The binder covers a helical surface of its target, a Roadblock/LAMTOR2 domain-containing protein from Gammaproteobacteria. Exposed leucine, alanine and aromatic side chains lie there among glutamates, an aspartate and an arginine. The 71-residue minibinder meets this surface with two helices and the loop between them.

Target sequence: MSNSLHENIEVIESGYEFLLAYAAQGRESDDGSDTRATLSRMSDATVAIVTSLGDEDGEFPAVVVDDSRKAGAAIRLVLGQDKISSELVDNLNASIHLRALLTDLFLLSETGNSNQRD

Starting binder sequence: SSLYKELMRPIRKAALAFGPEDRERAKKLVKEAFEIMEDKDLSDDEKREKVKEKIQEAQDKVKERRREEAQ

Co-folded model of the target and the binder:
Amino acid sequence: MSNSLHENIEVIESGYEFLLAYAAQGRESDDGSDTRATLSRMSDATVAIVTSLGDEDGEFPAVVVDDSRKAGAAIRLVLGQDKISSELVDNLNASIHLRALLTDLFLLSETGNSNQRD
Amino acid sequence: SSLYKELMRPIRKAALAFGPEDRERAKKLVKEAFEIMEDKDLSDDEKREKVKEKIQEAQDKVKERRREEAQ
Repeated sequence: MSNSLHENIEVIESGYEFLLAYAAQGRESDDGSDTRATLSRMSDATVAIVTSLGDEDGEFPAVVVDDSRKAGAAIRLVLGQDKISSELVDNLNASIHLRALLTDLFLLSETGNSNQRD
Repeated sequence: SSLYKELMRPIRKAALAFGPEDRERAKKLVKEAFEIMEDKDLSDDEKREKVKEKIQEAQDKVKERRREEAQ
């Protein structure tokens, strides 16, 4: 079963919570952690968001699609590394691409569905 | 849990707003928030108040740093 847009947003938001915690742990390697699984689920969620919103009209859906593509690319760059340290995740968290997507999602949440009718 | 989701949302918002220049402050906030949420001696209301205080404290420190750099 494919995830809804809401479910994919939840994956990205909860994944970000994991990454914030992981960045603080001072680890040299992701061995024994859920870091790769978390990043993989987030990457899949960015692809699903692009699919869900790719045909929507309007300026803001297009912004979310663009930011989802960019954030997904950054996540996959990190997934390509042999070891995923806390420092690498800290740098991913600081990247403009992941931050832009998360900012879009906060804006959607703050404006609500009724505010998106225009 | 419901309390966890309630408390992590404003922590995520604050961490996002701090940006890369204040990444150490964001990491400290997250660590402190987890310690509060895992403290078995605190009621849910005490956890809410302590997390709120930590967020405000971190936000105030970031604002002070940015003000100083804007000179």

All structures and binding outcomes here are computational estimates, and none has been measured. Each substitution is made in the working design, the best binder so far, beginning with the starting sequence.

## Design 1: L16T

Binder L16, in helix 1, rests against target R99 and L102 and makes a backbone hydrogen bond to R99. What does L16T do?

Prediction: The substitution is computed to be unfavorable and is dropped. No reliable binding arrangement emerges. Short, branched threonine probably cannot match leucine's nonpolar reach.

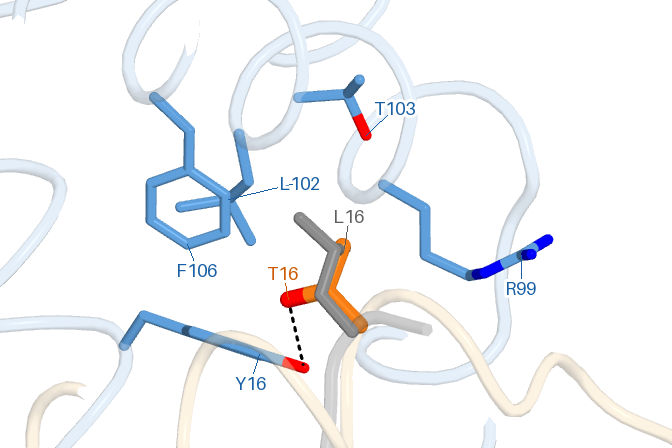
L16T near target Y16, R99, L102, T103 and F106, with the old side chain gray, the new one orange and target residues blue. These views use one predicted model apiece and draw its polar contacts as dashes; the text follows the consensus of the predictions, so the two can differ.

## Design 2: L16S

How does L16S fare at the same contact with target R99 and L102?

Prediction: This design is expected to be a weaker binder, so L16 stays. Its placement is uncertain, but small, polar serine may leave the patch uncovered.

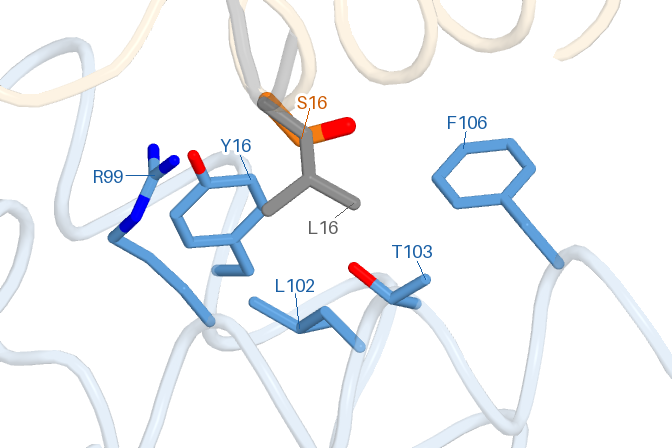
L16S laid onto the earlier pose, near target R99, L102 and F106.

## Design 3: R12M and K13R

In helix 1, binder R12 lies against target Y16 and forms salt bridges with E13 and E17, while binder K13 touches target F106. What follows from R12M with K13R?

Prediction: The pair is predicted to diminish binding and is discarded. The complex is poorly defined, and this design alone cannot show which substitution is responsible.

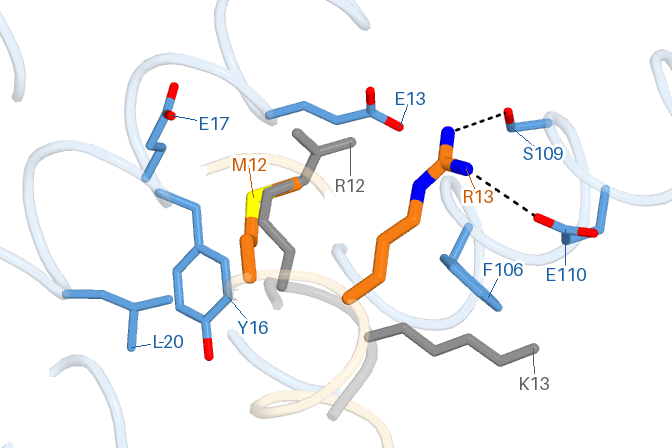
R12M and K13R near target E13, Y16, E17 and F106.

## Design 4: L16D and G19E

Binder L16 contacts target R99 and L102, and G19 in the binder's loop grazes that same arginine. How do L16D and G19E perform together?

Prediction: The design is far inferior by the score and is set aside, with no dependable docking. Burying acidic groups may cost more than attraction to target R99 returns.

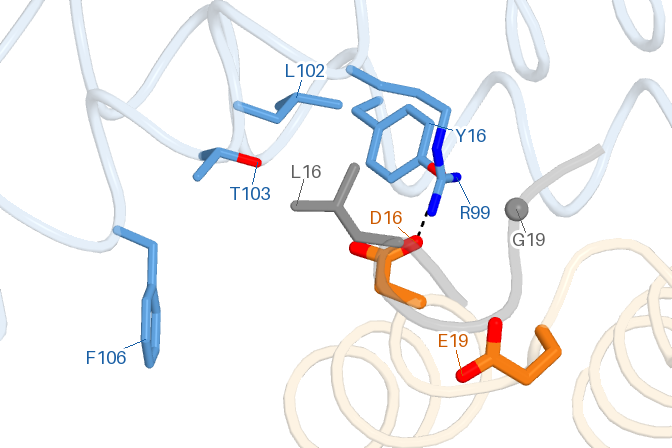
L16D and G19E near target Y16, R99 and L102.

## Design 5: K27R

Binder K27, in helix 2, touches target A23 and A24 and forms a salt bridge with D90. What is the effect of K27R?

Prediction: Computed binding is essentially unchanged, so K27 stays. Arginine keeps the salt bridge but loses the alanine contacts. Binder P20 leaves target A94, and binder E24 no longer sits near the like charge of target D90. These changes may offset one another.

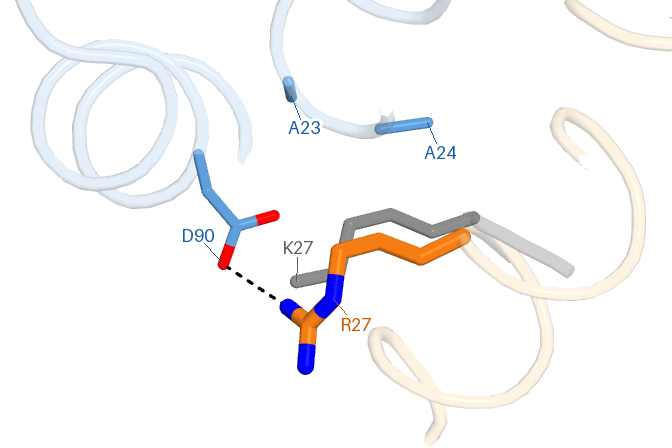
K27R near target A23, A24 and D90.

## Design 6: G19Q

The binder's loop residue G19 only brushes target R99. What happens with G19Q?

Prediction: By the model, this design is less likely to bind, and G19 remains. It has no clear position on the target. The loop may need glycine's small size or backbone freedom.

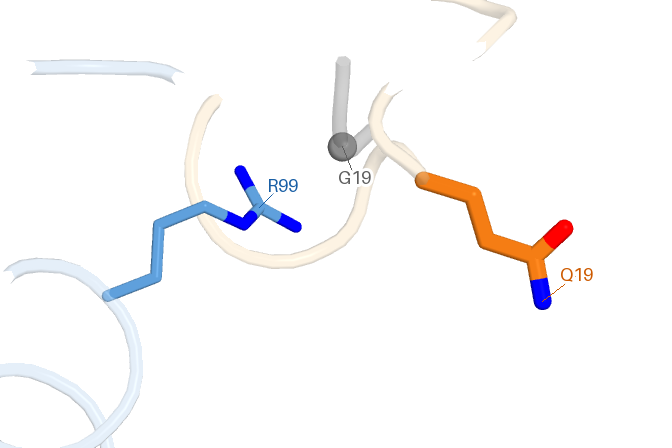
G19Q near target R99.

## Design 7: R12M

Binder R12 touches target Y16 and pairs with E13 and E17. What does R12M do alone?

Prediction: It is computed to be unfavorable and is not kept. No trustworthy complex results. Methionine may take up much of arginine's space while offering the glutamates no charge.

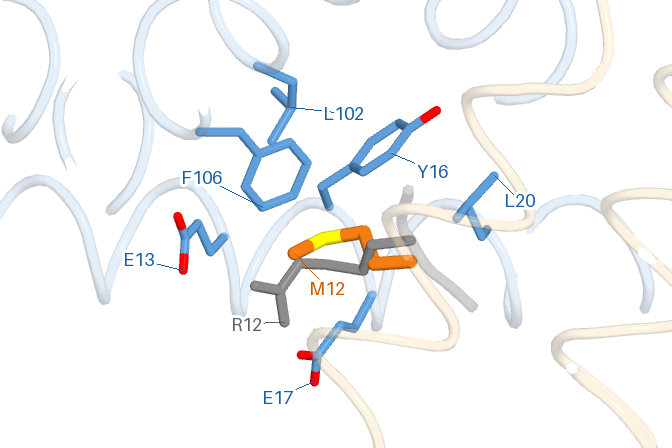
R12M near target E13, Y16, E17 and L20.

## Design 8: K13R

Binder K13 leans on target F106. How does K13R fare alone?

Prediction: The two designs are about level by the score, so the working design stands. Arginine still touches F106, while binder V30 gains target A21 and binder P20 loses target A94. Either long, basic side chain seems to serve, pointing to R12M as the liability in design 3.

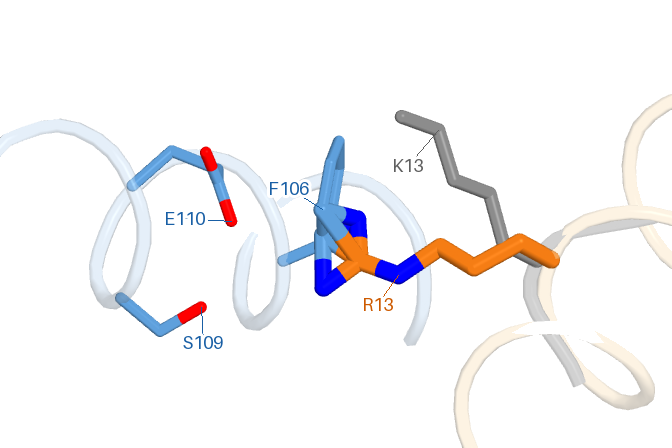
K13R near target F106, S109 and E110.

## Design 9: L16K and K27M

Binder L16 meets target R99 and L102, and binder K27 meets target A23, A24 and D90. What comes of L16K with K27M?

Prediction: A weaker binder is expected, and neither substitution is kept. The docking is unresolved. Placing a positive charge by target R99 and removing the one by D90 could each contribute.

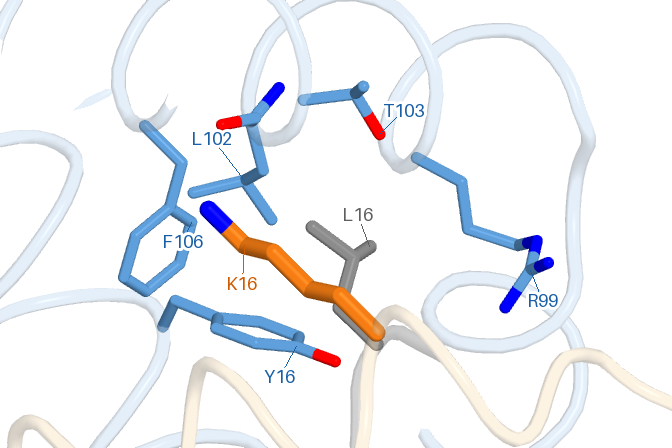
L16K laid onto the earlier pose, near target R99, L102 and F106.

## Design 10: K13F and G19W

Binder K13 contacts target F106, and binder G19 skims target R99. How do K13F and G19W affect the design?

Prediction: They are predicted to diminish binding sharply and are dropped. The model cannot place the binder reliably. Tryptophan may crowd the loop, though its effect cannot be separated from that of K13F.

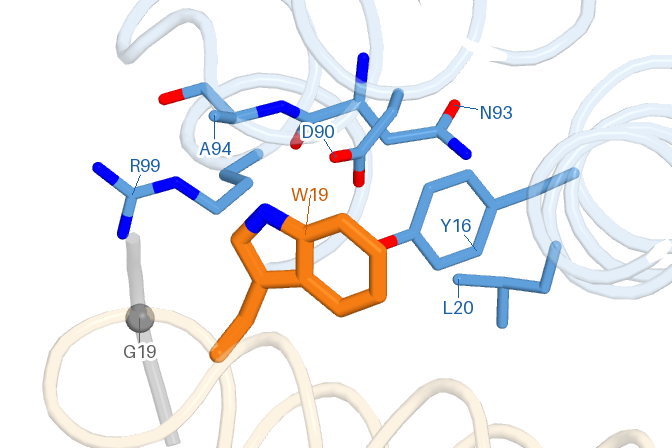
G19W near target Y16, L20, D90, A94 and R99.

## Design 11: L16E and G19K

Binder L16 sits on target R99 and L102, with binder G19 just reaching R99. What about L16E with G19K?

Prediction: This design is inferior by the score and is discarded. Its binding geometry is uncertain, but the result fits a preference for a nonpolar residue at binder position 16 and glycine at 19.

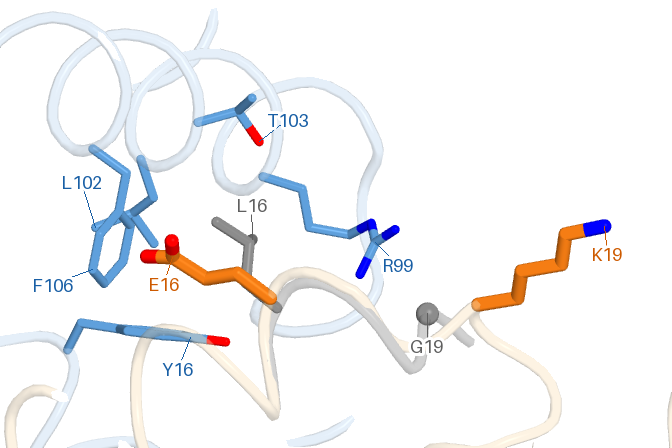
L16E and G19K laid onto the earlier pose, near target R99 and L102.

## Design 12: M8Y

Binder M8, in helix 1, lies against target E17. What does M8Y bring?

Prediction: The design is much less likely to bind, by the model, so M8 stays. No convincing arrangement appears. A rigid ring may not fit where flexible methionine does.

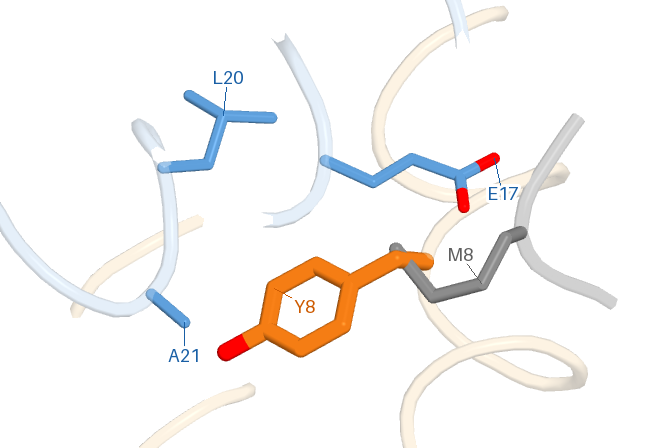
M8Y near target E17, L20 and A21.

## Design 13: A15V

Binder A15, in helix 1, rests on target L20. How does A15V fare?

Prediction: The substitution is computed to be favorable and enters the working design. Valine lightly touches target Y16, L20 and R99, and binder K13 gains a salt bridge with target E110. The added nonpolar bulk may adjust how the helix sits, though such light contacts do not fully explain the gain.

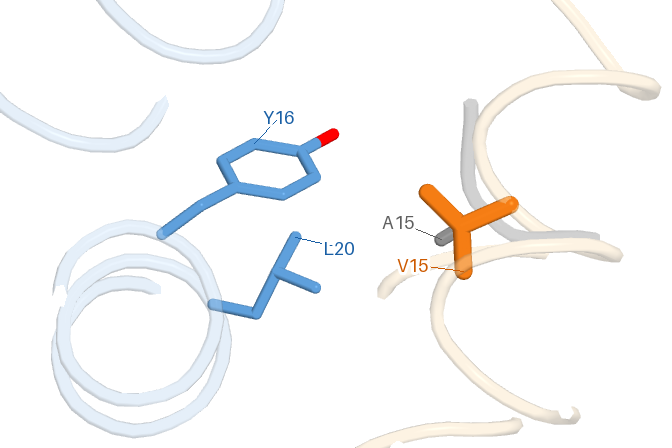
A15V near target Y16 and L20.

## Design 14: R12Y and K27Y

With V15 in place, binder R12 still contacts target E13, Y16 and E17, and binder K27 pairs with target D90. What do R12Y and K27Y do?

Prediction: The design is expected to be a weaker binder and is not kept. It docks differently, with binder Y12 hydrogen bonding to target T103 and touching F106, while binder Y27 has no lasting partner. Exchanging two charges for rings may undermine the original fit.

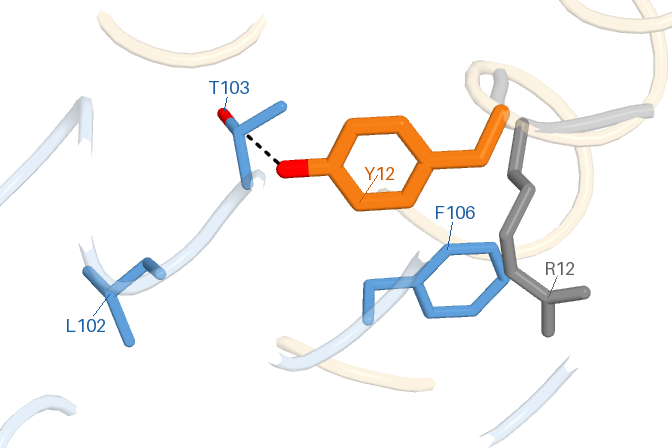
R12Y near target L102, T103 and F106, with the old binder laid onto the new pose.

## Design 15: R9L

Binder R9, in helix 1, hydrogen bonds to target S109 in the working design. What follows from R9L?

Prediction: It is computed to be strongly unfavorable, so R9 remains. The binder's placement is in doubt. Leucine's side chain cannot hydrogen bond, and losing a positive charge beside an acidic surface probably matters too.

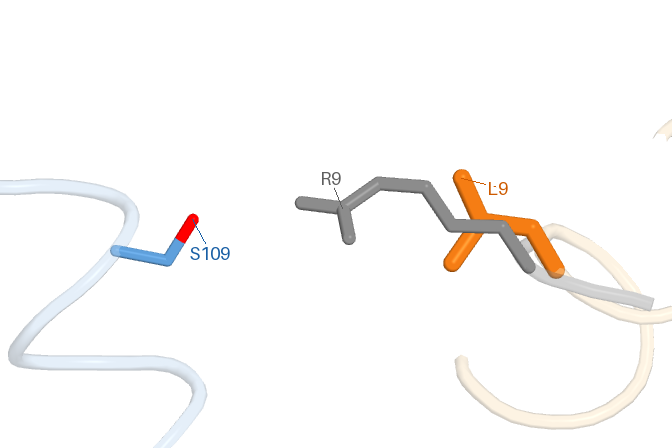
R9L near target S109.

## Design 16: Y4K and M8R

In helix 1, binder Y4 grazes target E17 and binder M8 presses against it. How do Y4K and M8R perform?

Prediction: The pair is far inferior by the score and is dropped, with no well-defined complex. Adding positive charge near target E17 apparently cannot replace what these less polar side chains provide.

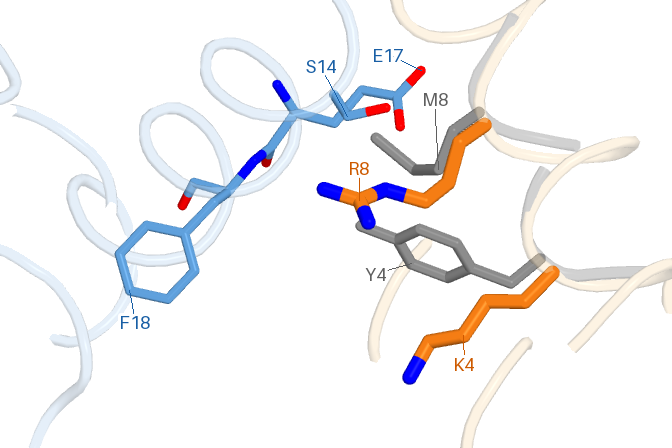
Y4K and M8R laid onto the earlier pose, near target S14, E17 and F18.

## Design 17: R9A and K27G

Binder R9 hydrogen bonds to target S109, and binder K27 forms a salt bridge with target D90. What happens with R9A and K27G?

Prediction: A much weaker binder is expected, and the working design stands. No reliable docking emerges. The loss of either polar contact could contribute, and glycine may also loosen helix 2.

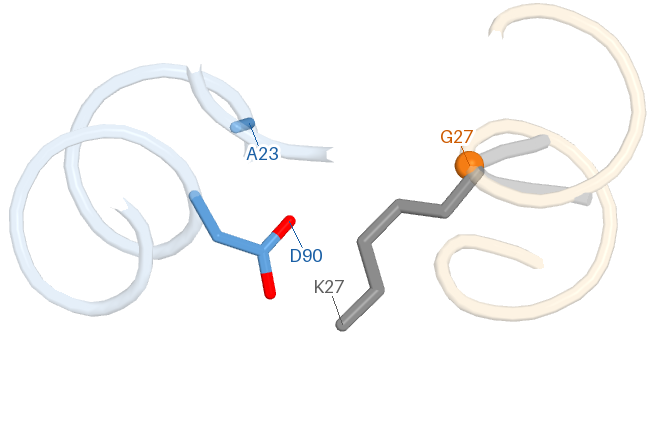
K27G laid onto the earlier pose, near target A23 and D90.

## Design 18: F34L and S43T

Binder F34, in helix 2, touches target A21, while binder S43 lies in a loop without consistent target contact. What do F34L and S43T do?

Prediction: Together they are predicted to boost binding, and both are carried forward. Binder L34 still touches target A21, and binder V30 gains target A24. Binder R9 loses target S109, and binder K13 loses target F106 and E110. Leucine may let helix 2 settle more closely, but neither substitution is tested alone.

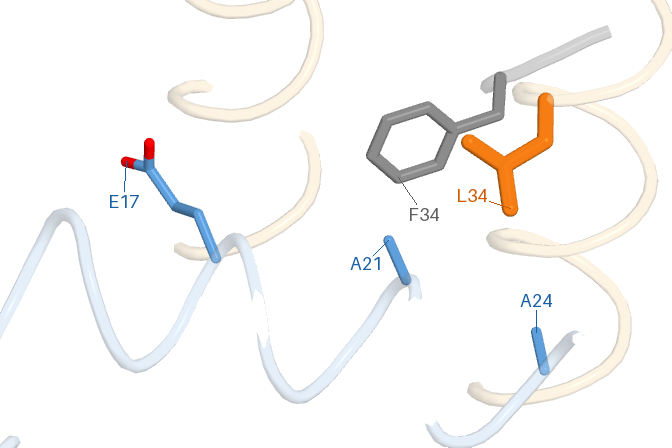
F34L near target E17, A21 and A24.

## Design 19: R12S

Binder R12 still lies against target Y16 and forms salt bridges with E13 and E17. What is the effect of R12S?

Prediction: The design is more likely to bind, by the model, and R12S is kept. Serine touches target Y16, binder R9 takes over the salt bridges to target E13 and E17, and binder K13 regains target F106. A small residue may make room for R9 as methionine and tyrosine would not, although those substitutions are tested in earlier working designs.

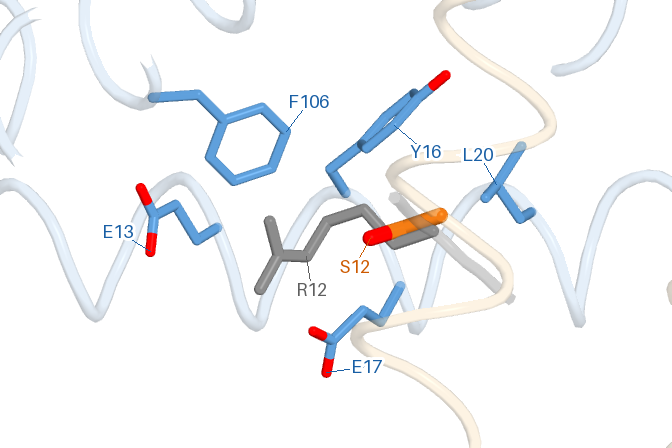
R12S near target E13, Y16, E17 and F106.

## The final design

The best design overall carries R12S, A15V, F34L and S43T, and is expected to be a much stronger binder than the start, with a confidently predicted interface.

Final binder sequence: SSLYKELMRPISKAVLAFGPEDRERAKKLVKEALEIMEDKDLTDDEKREKVKEKIQEAQDKVKERRREEAQ

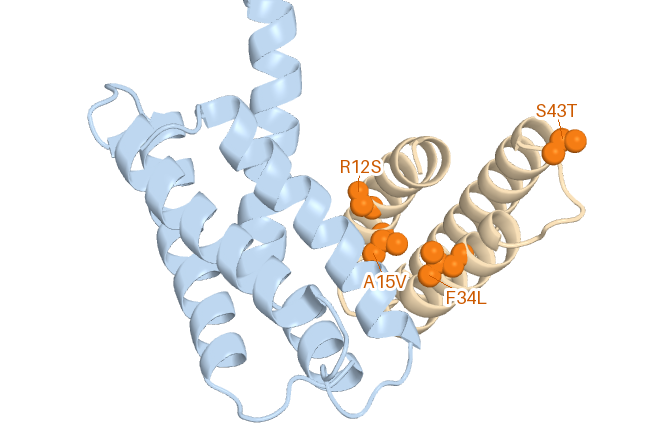
The whole final complex, with the target pale blue, the binder pale orange and side chains that differ from the start as orange spheres.

## What this target wants

The predictions favor a nonpolar center. Binder L16 covers target R99, L102, T103 and F106, while binder V15, V30 and L34 together cover target L20, A21 and A24. Flexible binder M8 lies against target E17, and lysine or arginine at binder position 13 suits target F106.

Around that center, they favor well-placed positive charges. Binder R9 pairs with target E10, E13 and E17, apparently helped by a small serine at binder position 12. Binder R23 and K27 pair with target D90, and arginine serves about equally at 27.

The predictions argue against polar or charged residues at binder position 16, replacing G19, removing the charge at 9, tyrosine at 8, and large uncharged residues at 12.